The surface this binder covers is a patch of short strands and loops on a TRAM domain-containing protein from a Desulfurococcaceae archaeon. Acidic side chains sit there alongside valines, a leucine, glycines and arginines.

The target sequence: MTKYRNYSDPYSVNVQRFSIYYDKNAKSKTPQVGDELTVKIVEVDEEGRGVGYYNDFKVVIPRAVLGEKVRVVVKKVEGRALHASVIERFGVSRK

The starting design, an 88-residue minibinder: SSDEIKEILRQFIRNLEYLRKRFRKKKSKKSVSRIAARTLIDRMEETGIVSEEMIQNLRSILRKNPGKSAETIFKALSNYIKEVLKDL

Computed backbone of the complex, before any changes:
Amino acid sequence: MTKYRNYSDPYSVNVQRFSIYYDKNAKSKTPQVGDELTVKIVEVDEEGRGVGYYNDFKVVIPRAVLGEKVRVVVKKVEGRALHASVIERFGVSRK
Amino acid sequence: SSDEIKEILRQFIRNLEYLRKRFRKKKSKKSVSRIAARTLIDRMEETGIVSEEMIQNLRSILRKNPGKSAETIFKALSNYIKEVLKDL
Repeated sequence: MTKYRNYSDPYSVNVQRFSIYYDKNAKSKTPQVGDELTVKIVEVDEEGRGVGYYNDFKVVIPRAVLGEKVRVVVKKVEGRALHASVIERFGVSRK
Repeated sequence: SSDEIKEILRQFIRNLEYLRKRFRKKKSKKSVSRIAARTLIDRMEETGIVSEEMIQNLRSILRKNPGKSAETIFKALSNYIKEVLKDL
């Protein structure tokens, strides 16, 4: 069920405007080394590392546990996988 | 509150059951699985709502069973927490 955001001018006034916007975020979807992300750990891999997801990217986070919500800093980018380290823990969330 | 404590303990039981399944198969998993168990116990301690006696008992299970399989360790930890839950 998608919704599309349609911000062509609200009619009431008209017209074609151009500076109105919204959407610029699309360009910053690829995380870089040094970026901070907040992710929830949803898996544990074969090496015992926590795994979460940020958009299309798998985030591998050592020393994190299933269900934990953490803020991490990206240490390495390998394609669609990010390796990151915890900088803050927000606890194990309820399900 | 008692309900909050119970829910957190159930979450840790679910974590242990996940780890038990994840590491059920053999090989080399002993060191990794023990690190995973210790990491989980550390997170339990950091909640501040689990008594130090309980944490000490969980760590004792790890210390007193060197060389046991990952399944045995995770099962023992899970069973201990389940027994604590029954008494709450």

All structures and binding changes here are computed predictions, not measurements. Mutations always refer to the binder.

The starting design is the first working design, and the model cannot place it reliably on the target, so its residues have no contacts we can trust. F23R+L40N changes one hydrophobic residue in helix 1 and another in helix 2. Predicted binding is weaker. The placement stays uncertain, leaving no contacts to explain why.

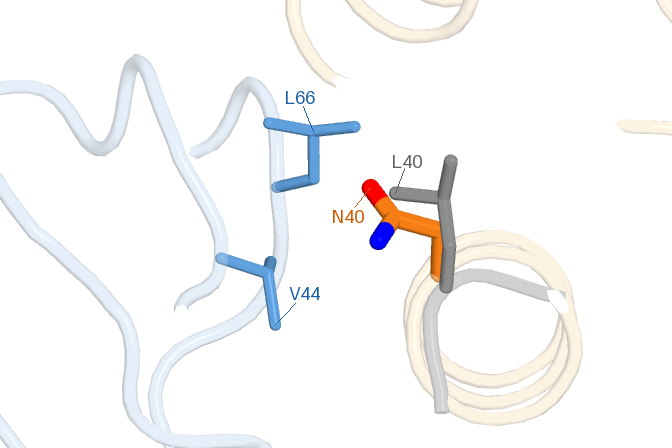
L40N near target Val44 and Leu66, with the old binder overlaid on the new pose, the old side chain gray, the new one orange and target residues blue. These views use one predicted model apiece and draw its polar contacts as dashes; a bond that most other predictions lack is treated as absent in the text.

N15V replaces a helix 1 amide with a branched hydrophobic side chain. This is expected to reduce affinity, and the binder remains unsettled.

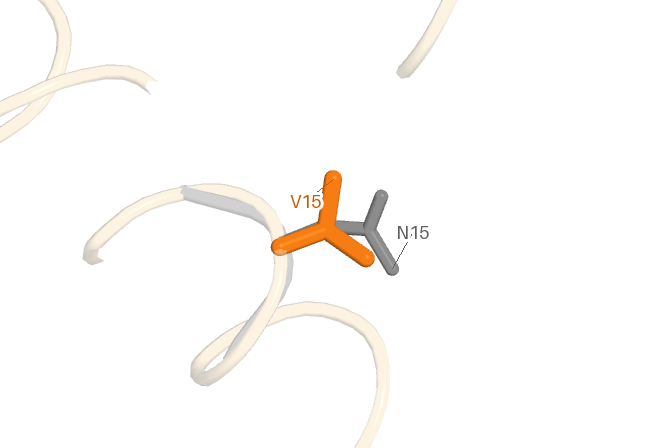
N15V, overlaid on the new pose, with no target residue close enough to draw.

R43H swaps a long, positive side chain in helix 2 for a shorter, mostly neutral ring. Modelled binding weakens, again without a dependable pose.

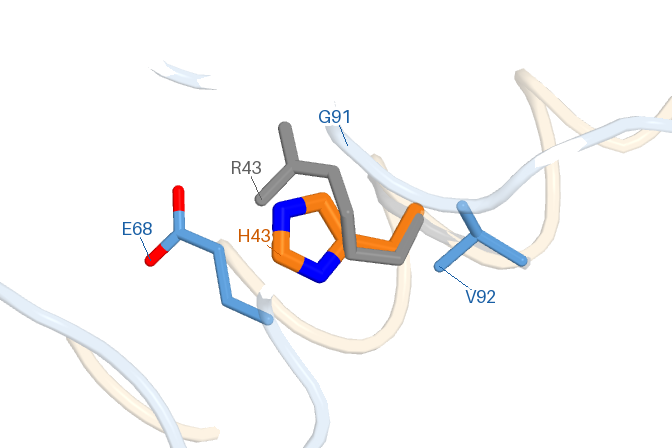
R43H, overlaid on the new pose, with target Glu68, Gly91 and Val92.

N15Y puts a large aromatic ring in place of Asn15. As with valine, predicted binding is weaker and no clear interface forms.

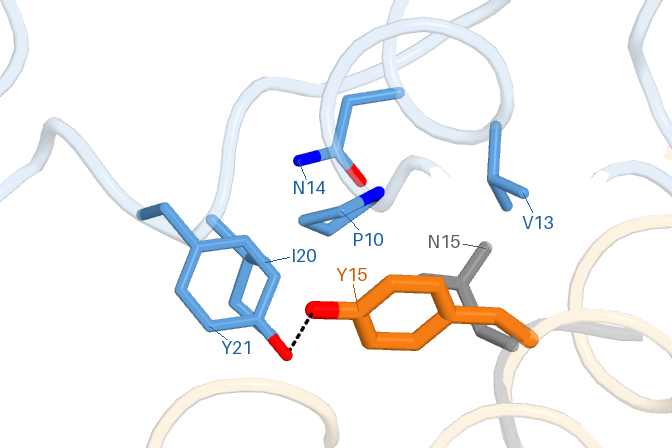
N15Y, overlaid on the new pose, with target Pro10, Val13, Asn14, Ile20 and Tyr21.

Q11I+T39K adds hydrophobic bulk to helix 1 and a positive charge to helix 2. The pair is expected to reduce affinity, and the docking is still ambiguous.

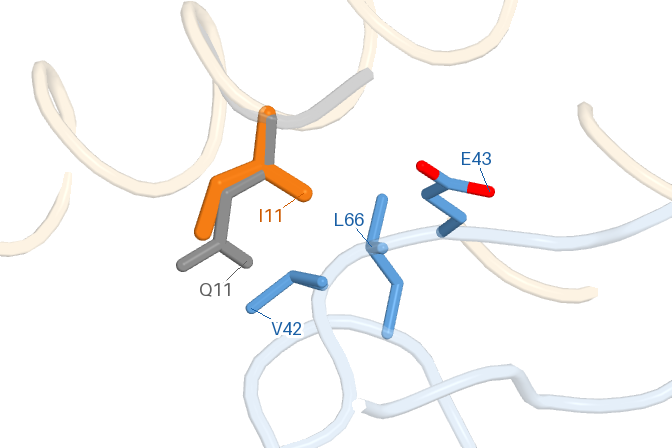
Q11I, overlaid on the new pose, with target Val42, Glu43 and Leu66.

K29E+V32L reverses a charge in the loop between those helices and enlarges a helix 2 side chain. Computed affinity falls, with no reliable geometry to interpret.

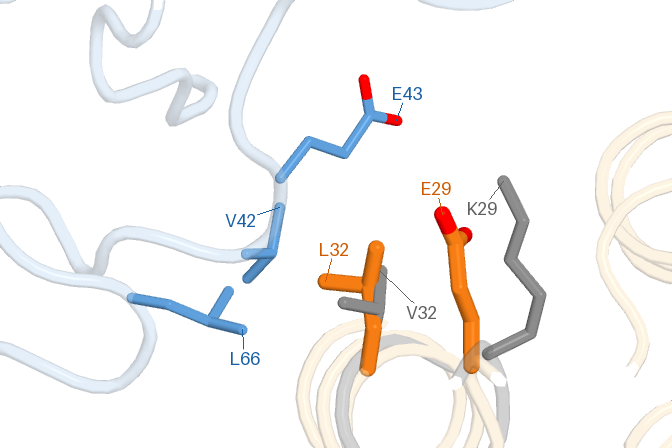
V32L and K29E, overlaid on the new pose, with target Val42, Glu43 and Leu66.

E4Y+Y18H introduces a tyrosine early in helix 1 and trades another for histidine further along. Predicted binding is weaker, and the binder's position is unresolved.

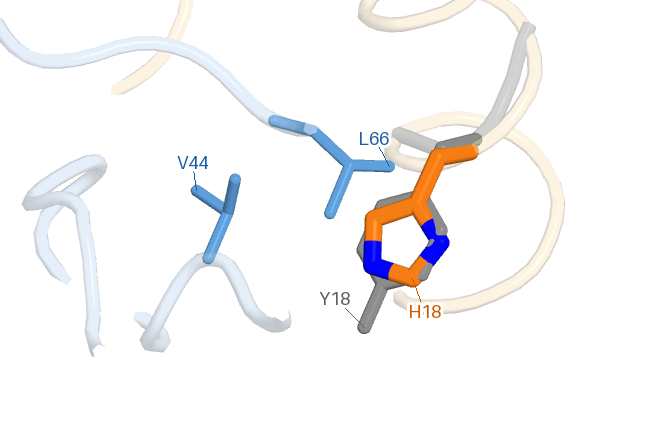
Y18H, overlaid on the new pose, with target Val44 and Leu66.

T39A+E46D shortens two helix 2 side chains, neither with established contacts. This is expected to enhance affinity greatly, and it becomes the working design. The binder now docks in a defined way, with Ala39 against target Gly48 and its Asp46 forming a salt bridge to target Arg63. A small side chain plausibly lets the helix approach the glycine, while the acid complements the arginine, but their contributions cannot be separated.

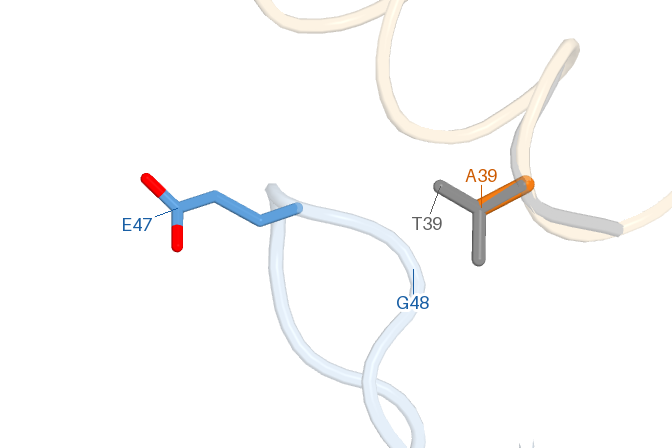
T39A beside target Glu47 and Gly48.

E4Y+Y18L changes Glu4, which has no consistent contact, and Tyr18, which lies across target Glu43, Val44 and Leu66. Predicted binding is much weaker, and the defined pose disappears. Leucine may be unable to cover the ring's broad footprint, though an effect from position 4 is possible too.

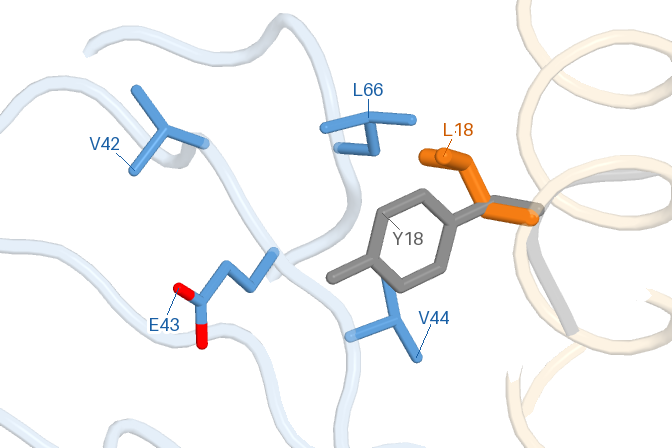
Y18L, overlaid on the earlier pose, with target Val42, Glu43, Val44 and Leu66.

In R22Y+S28A, the outgoing Arg22 rests against target Asp45 and Glu46, and Ser28 in the loop hydrogen-bonds to that same glutamate. Expected affinity drops sharply, and the model can no longer place the binder. Removing both a positive charge and a hydroxyl probably leaves this acidic stretch poorly matched.

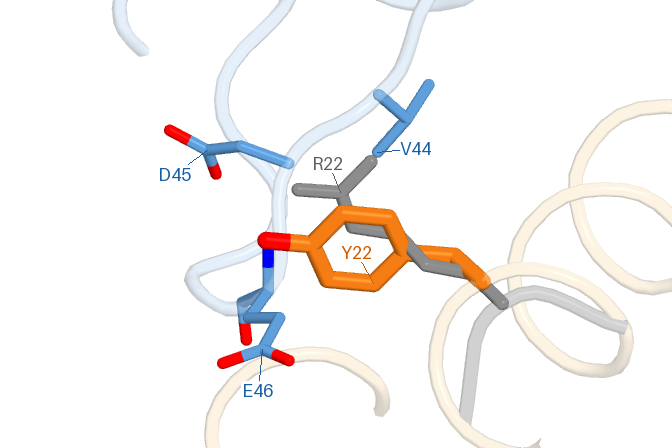
R22Y, overlaid on the earlier pose, with target Val44, Asp45 and Glu46.

Y18N+R43N replaces the Tyr18 ring and the well-connected Arg43. That arginine hydrogen-bonds to the backbone of target Arg63, forms a salt bridge with Glu68, and lies against Arg63, Val65 and Arg89, despite sharing Arg89's charge. The variant is expected to reduce affinity severely, and it loses the pose. Asparagine is likely too short for either role.

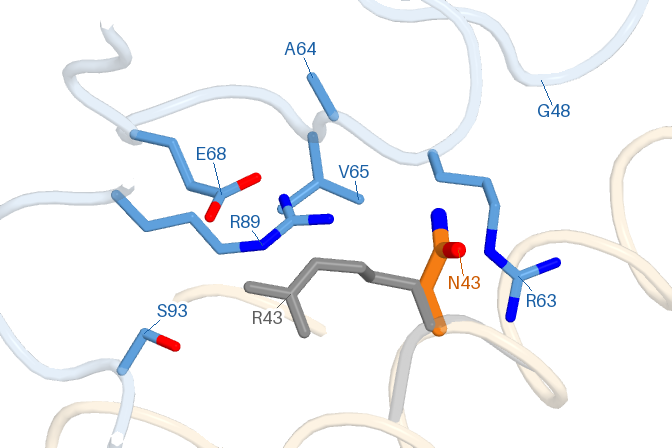
R43N, overlaid on the earlier pose, with target residues including Arg63, Val65, Glu68 and Arg89.

Q11L alters a helix 1 glutamine that touches only target Val65. Predicted binding is much stronger, and this becomes the working design. Leu11 reaches target Val65, Gly67 and Val92, and binder Arg14 now meets target Leu66. The gain belongs to this one mutation, probably because leucine fits the nonpolar patch better than an amide does. The earlier isoleucine is no fair comparison, since it came with T39K in an undocked binder.

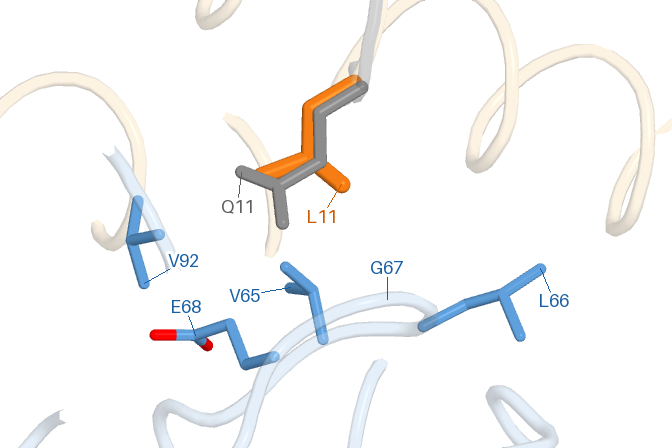
Q11L among target Val65, Leu66, Gly67, Glu68 and Val92.

L19F+L40V changes two leucines, Leu19 on target Val44 and Leu40 on target Val65. Modelled binding is far weaker. Phe19 still touches Val44, but Val40 has no lasting contact. Binder Tyr18 gains a hydrogen bond to the Val44 backbone while leaving target Glu43, and binder Phe12 and Phe23 lose target Val65 and Glu46, respectively. Enlarging one side chain and shrinking the other may shift how the helices sit.

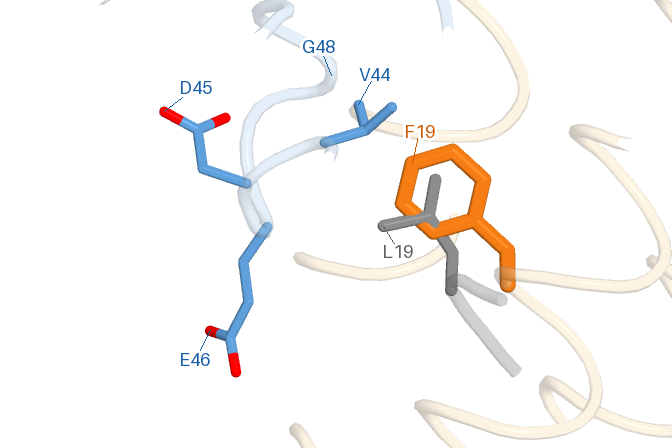
L19F with target Val44, Asp45, Glu46 and Gly48.

I8S+N15T replaces Ile8, which touches target Val92, and Asn15, which lies against target Val65 and Leu66 and hydrogen-bonds to the Leu66 backbone. A large reduction in affinity is expected, and the docking becomes unreliable. Lost hydrophobic cover at position 8, a poorer fit at 15, or both could be responsible.

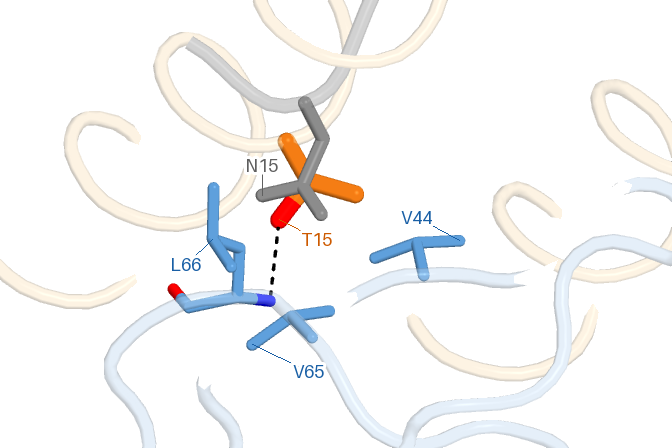
N15T with target Val44, Val65 and Leu66.

N15T+R22K pairs the same Asn15 mutation with a change at Arg22, which now only grazes target Glu43 through Glu46. Predicted binding is again much weaker. Yet Thr15 keeps the asparagine's contacts and adds target Val44, while Lys22 rests on target Asp45 and Glu46. Binder Ala39 does leave target Gly48, but the contacts hardly explain so large a drop.

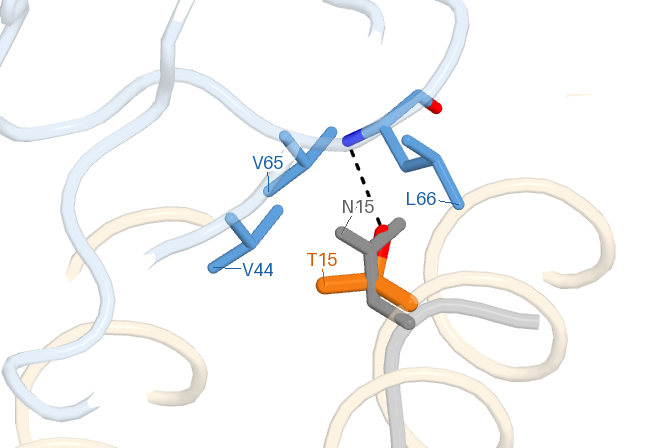
N15T, from the variant with R22K, beside target Val44, Val65 and Leu66.

F12L+Y18R removes two helix 1 rings, Phe12 from target Val65 and Tyr18 from target Glu43, Val44 and Leu66. Computed affinity falls steeply, and no dependable pose remains. Arginine could in principle pair with the glutamate, but the loss of aromatic packing probably matters more.

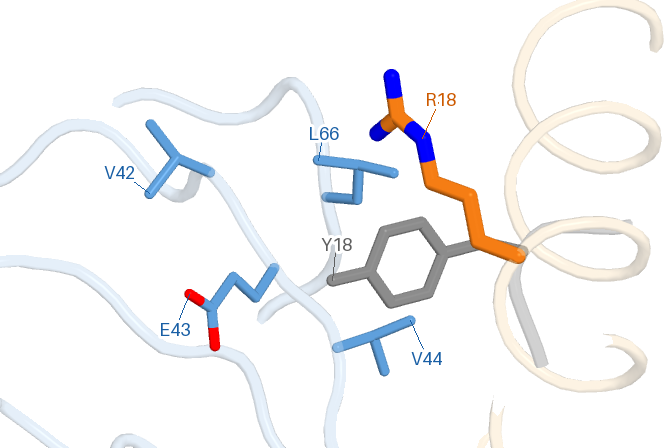
Y18R, overlaid on the earlier pose, with target Val42, Glu43, Val44 and Leu66.

S28K replaces the loop serine that hydrogen-bonds to target Glu46. Predicted binding is essentially unchanged, and the working design keeps its serine. Lys28 finds no regular partner, but binder Arg22 forms a salt bridge with that glutamate, perhaps compensating. The serine thus looks dispensable, hinting that Arg22 was the greater loss in R22Y+S28A.

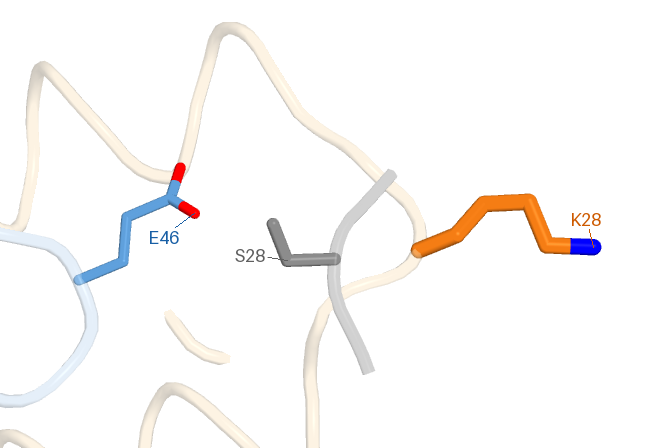
S28K beside target Glu46.

A36G+L40I changes Ala36, which sits on target Glu47, and Leu40, on target Val65. The pair is expected to enhance affinity and is carried into the working design. Gly36 only brushes target Glu46, Glu47 and Gly48, and Ile40 lightly touches target Val44, Gly48 and Val65. Helix 2 may settle more comfortably against the target, though such faint contacts establish neither the reason nor which mutation helps.

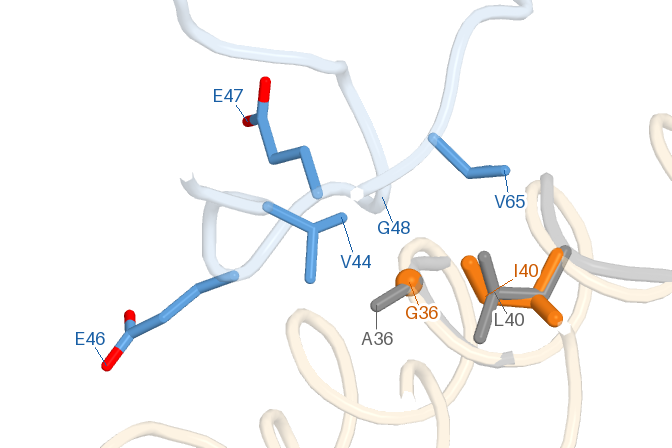
A36G and L40I with target Val44, Glu46, Glu47, Gly48 and Val65.

L11R+Y18H takes Leu11 off target Val65, Gly67 and Val92 and alters the Tyr18 ring on target Glu43, Val44 and Leu66. Predicted binding is weaker, so neither is kept. Arg11 lies against target Glu68 instead, while His18 retains Val44 and Leu66 and hydrogen-bonds to the Val44 backbone. Binder Arg22 gains a salt bridge to target Glu43, but Arg14 loses target Leu66. The new polar contacts apparently do not repay the lost hydrophobic packing.

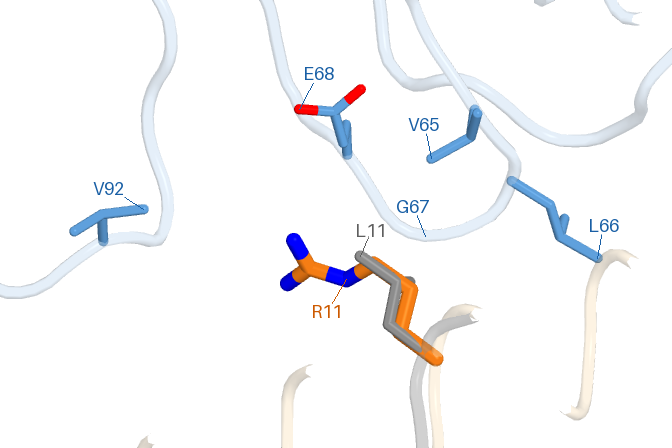
L11R among target Val65, Leu66, Gly67, Glu68 and Val92.

The best design overall carries Q11L+A36G+T39A+L40I+E46D, with a well-defined modelled interface and much stronger predicted binding than the start.

Its sequence: SSDEIKEILRLFIRNLEYLRKRFRKKKSKKSVSRIGARAIIDRMEDTGIVSEEMIQNLRSILRKNPGKSAETIFKALSNYIKEVLKDL

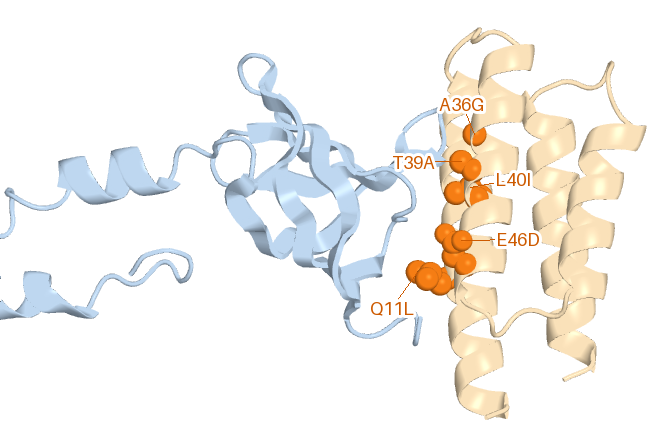
The final complex, with the target pale blue, the binder pale orange and side chains that differ from the start as orange spheres.

The predictions favor a helix 1 that covers the target's nonpolar residues: Leu11 on Val65, Gly67 and Val92, Phe12 on Val65, Arg14 against Leu66, and Tyr18 and Leu19 over Val44, with Asn15 hydrogen-bonding to the Leu66 backbone. Leucine at 11 has the most direct support. At the target's acidic Glu46, they favor binder Arg22, which also hydrogen-bonds to the Val44 backbone, with Phe23 and Val32 packed alongside and either serine or lysine at 28.

On helix 2, the favored arrangement has Ile35 on target Glu47, small residues at 36 and 39 near target Gly48, and isoleucine at 40. Binder Arg43 pairs with target Glu68, and binder Asp46 with target Arg63. The predictions argue against replacing Asn15, Tyr18, Arg22 or Arg43, putting a charge at 11, or shrinking 40, although most of those changes were tried only in pairs or before the binder had a defined pose.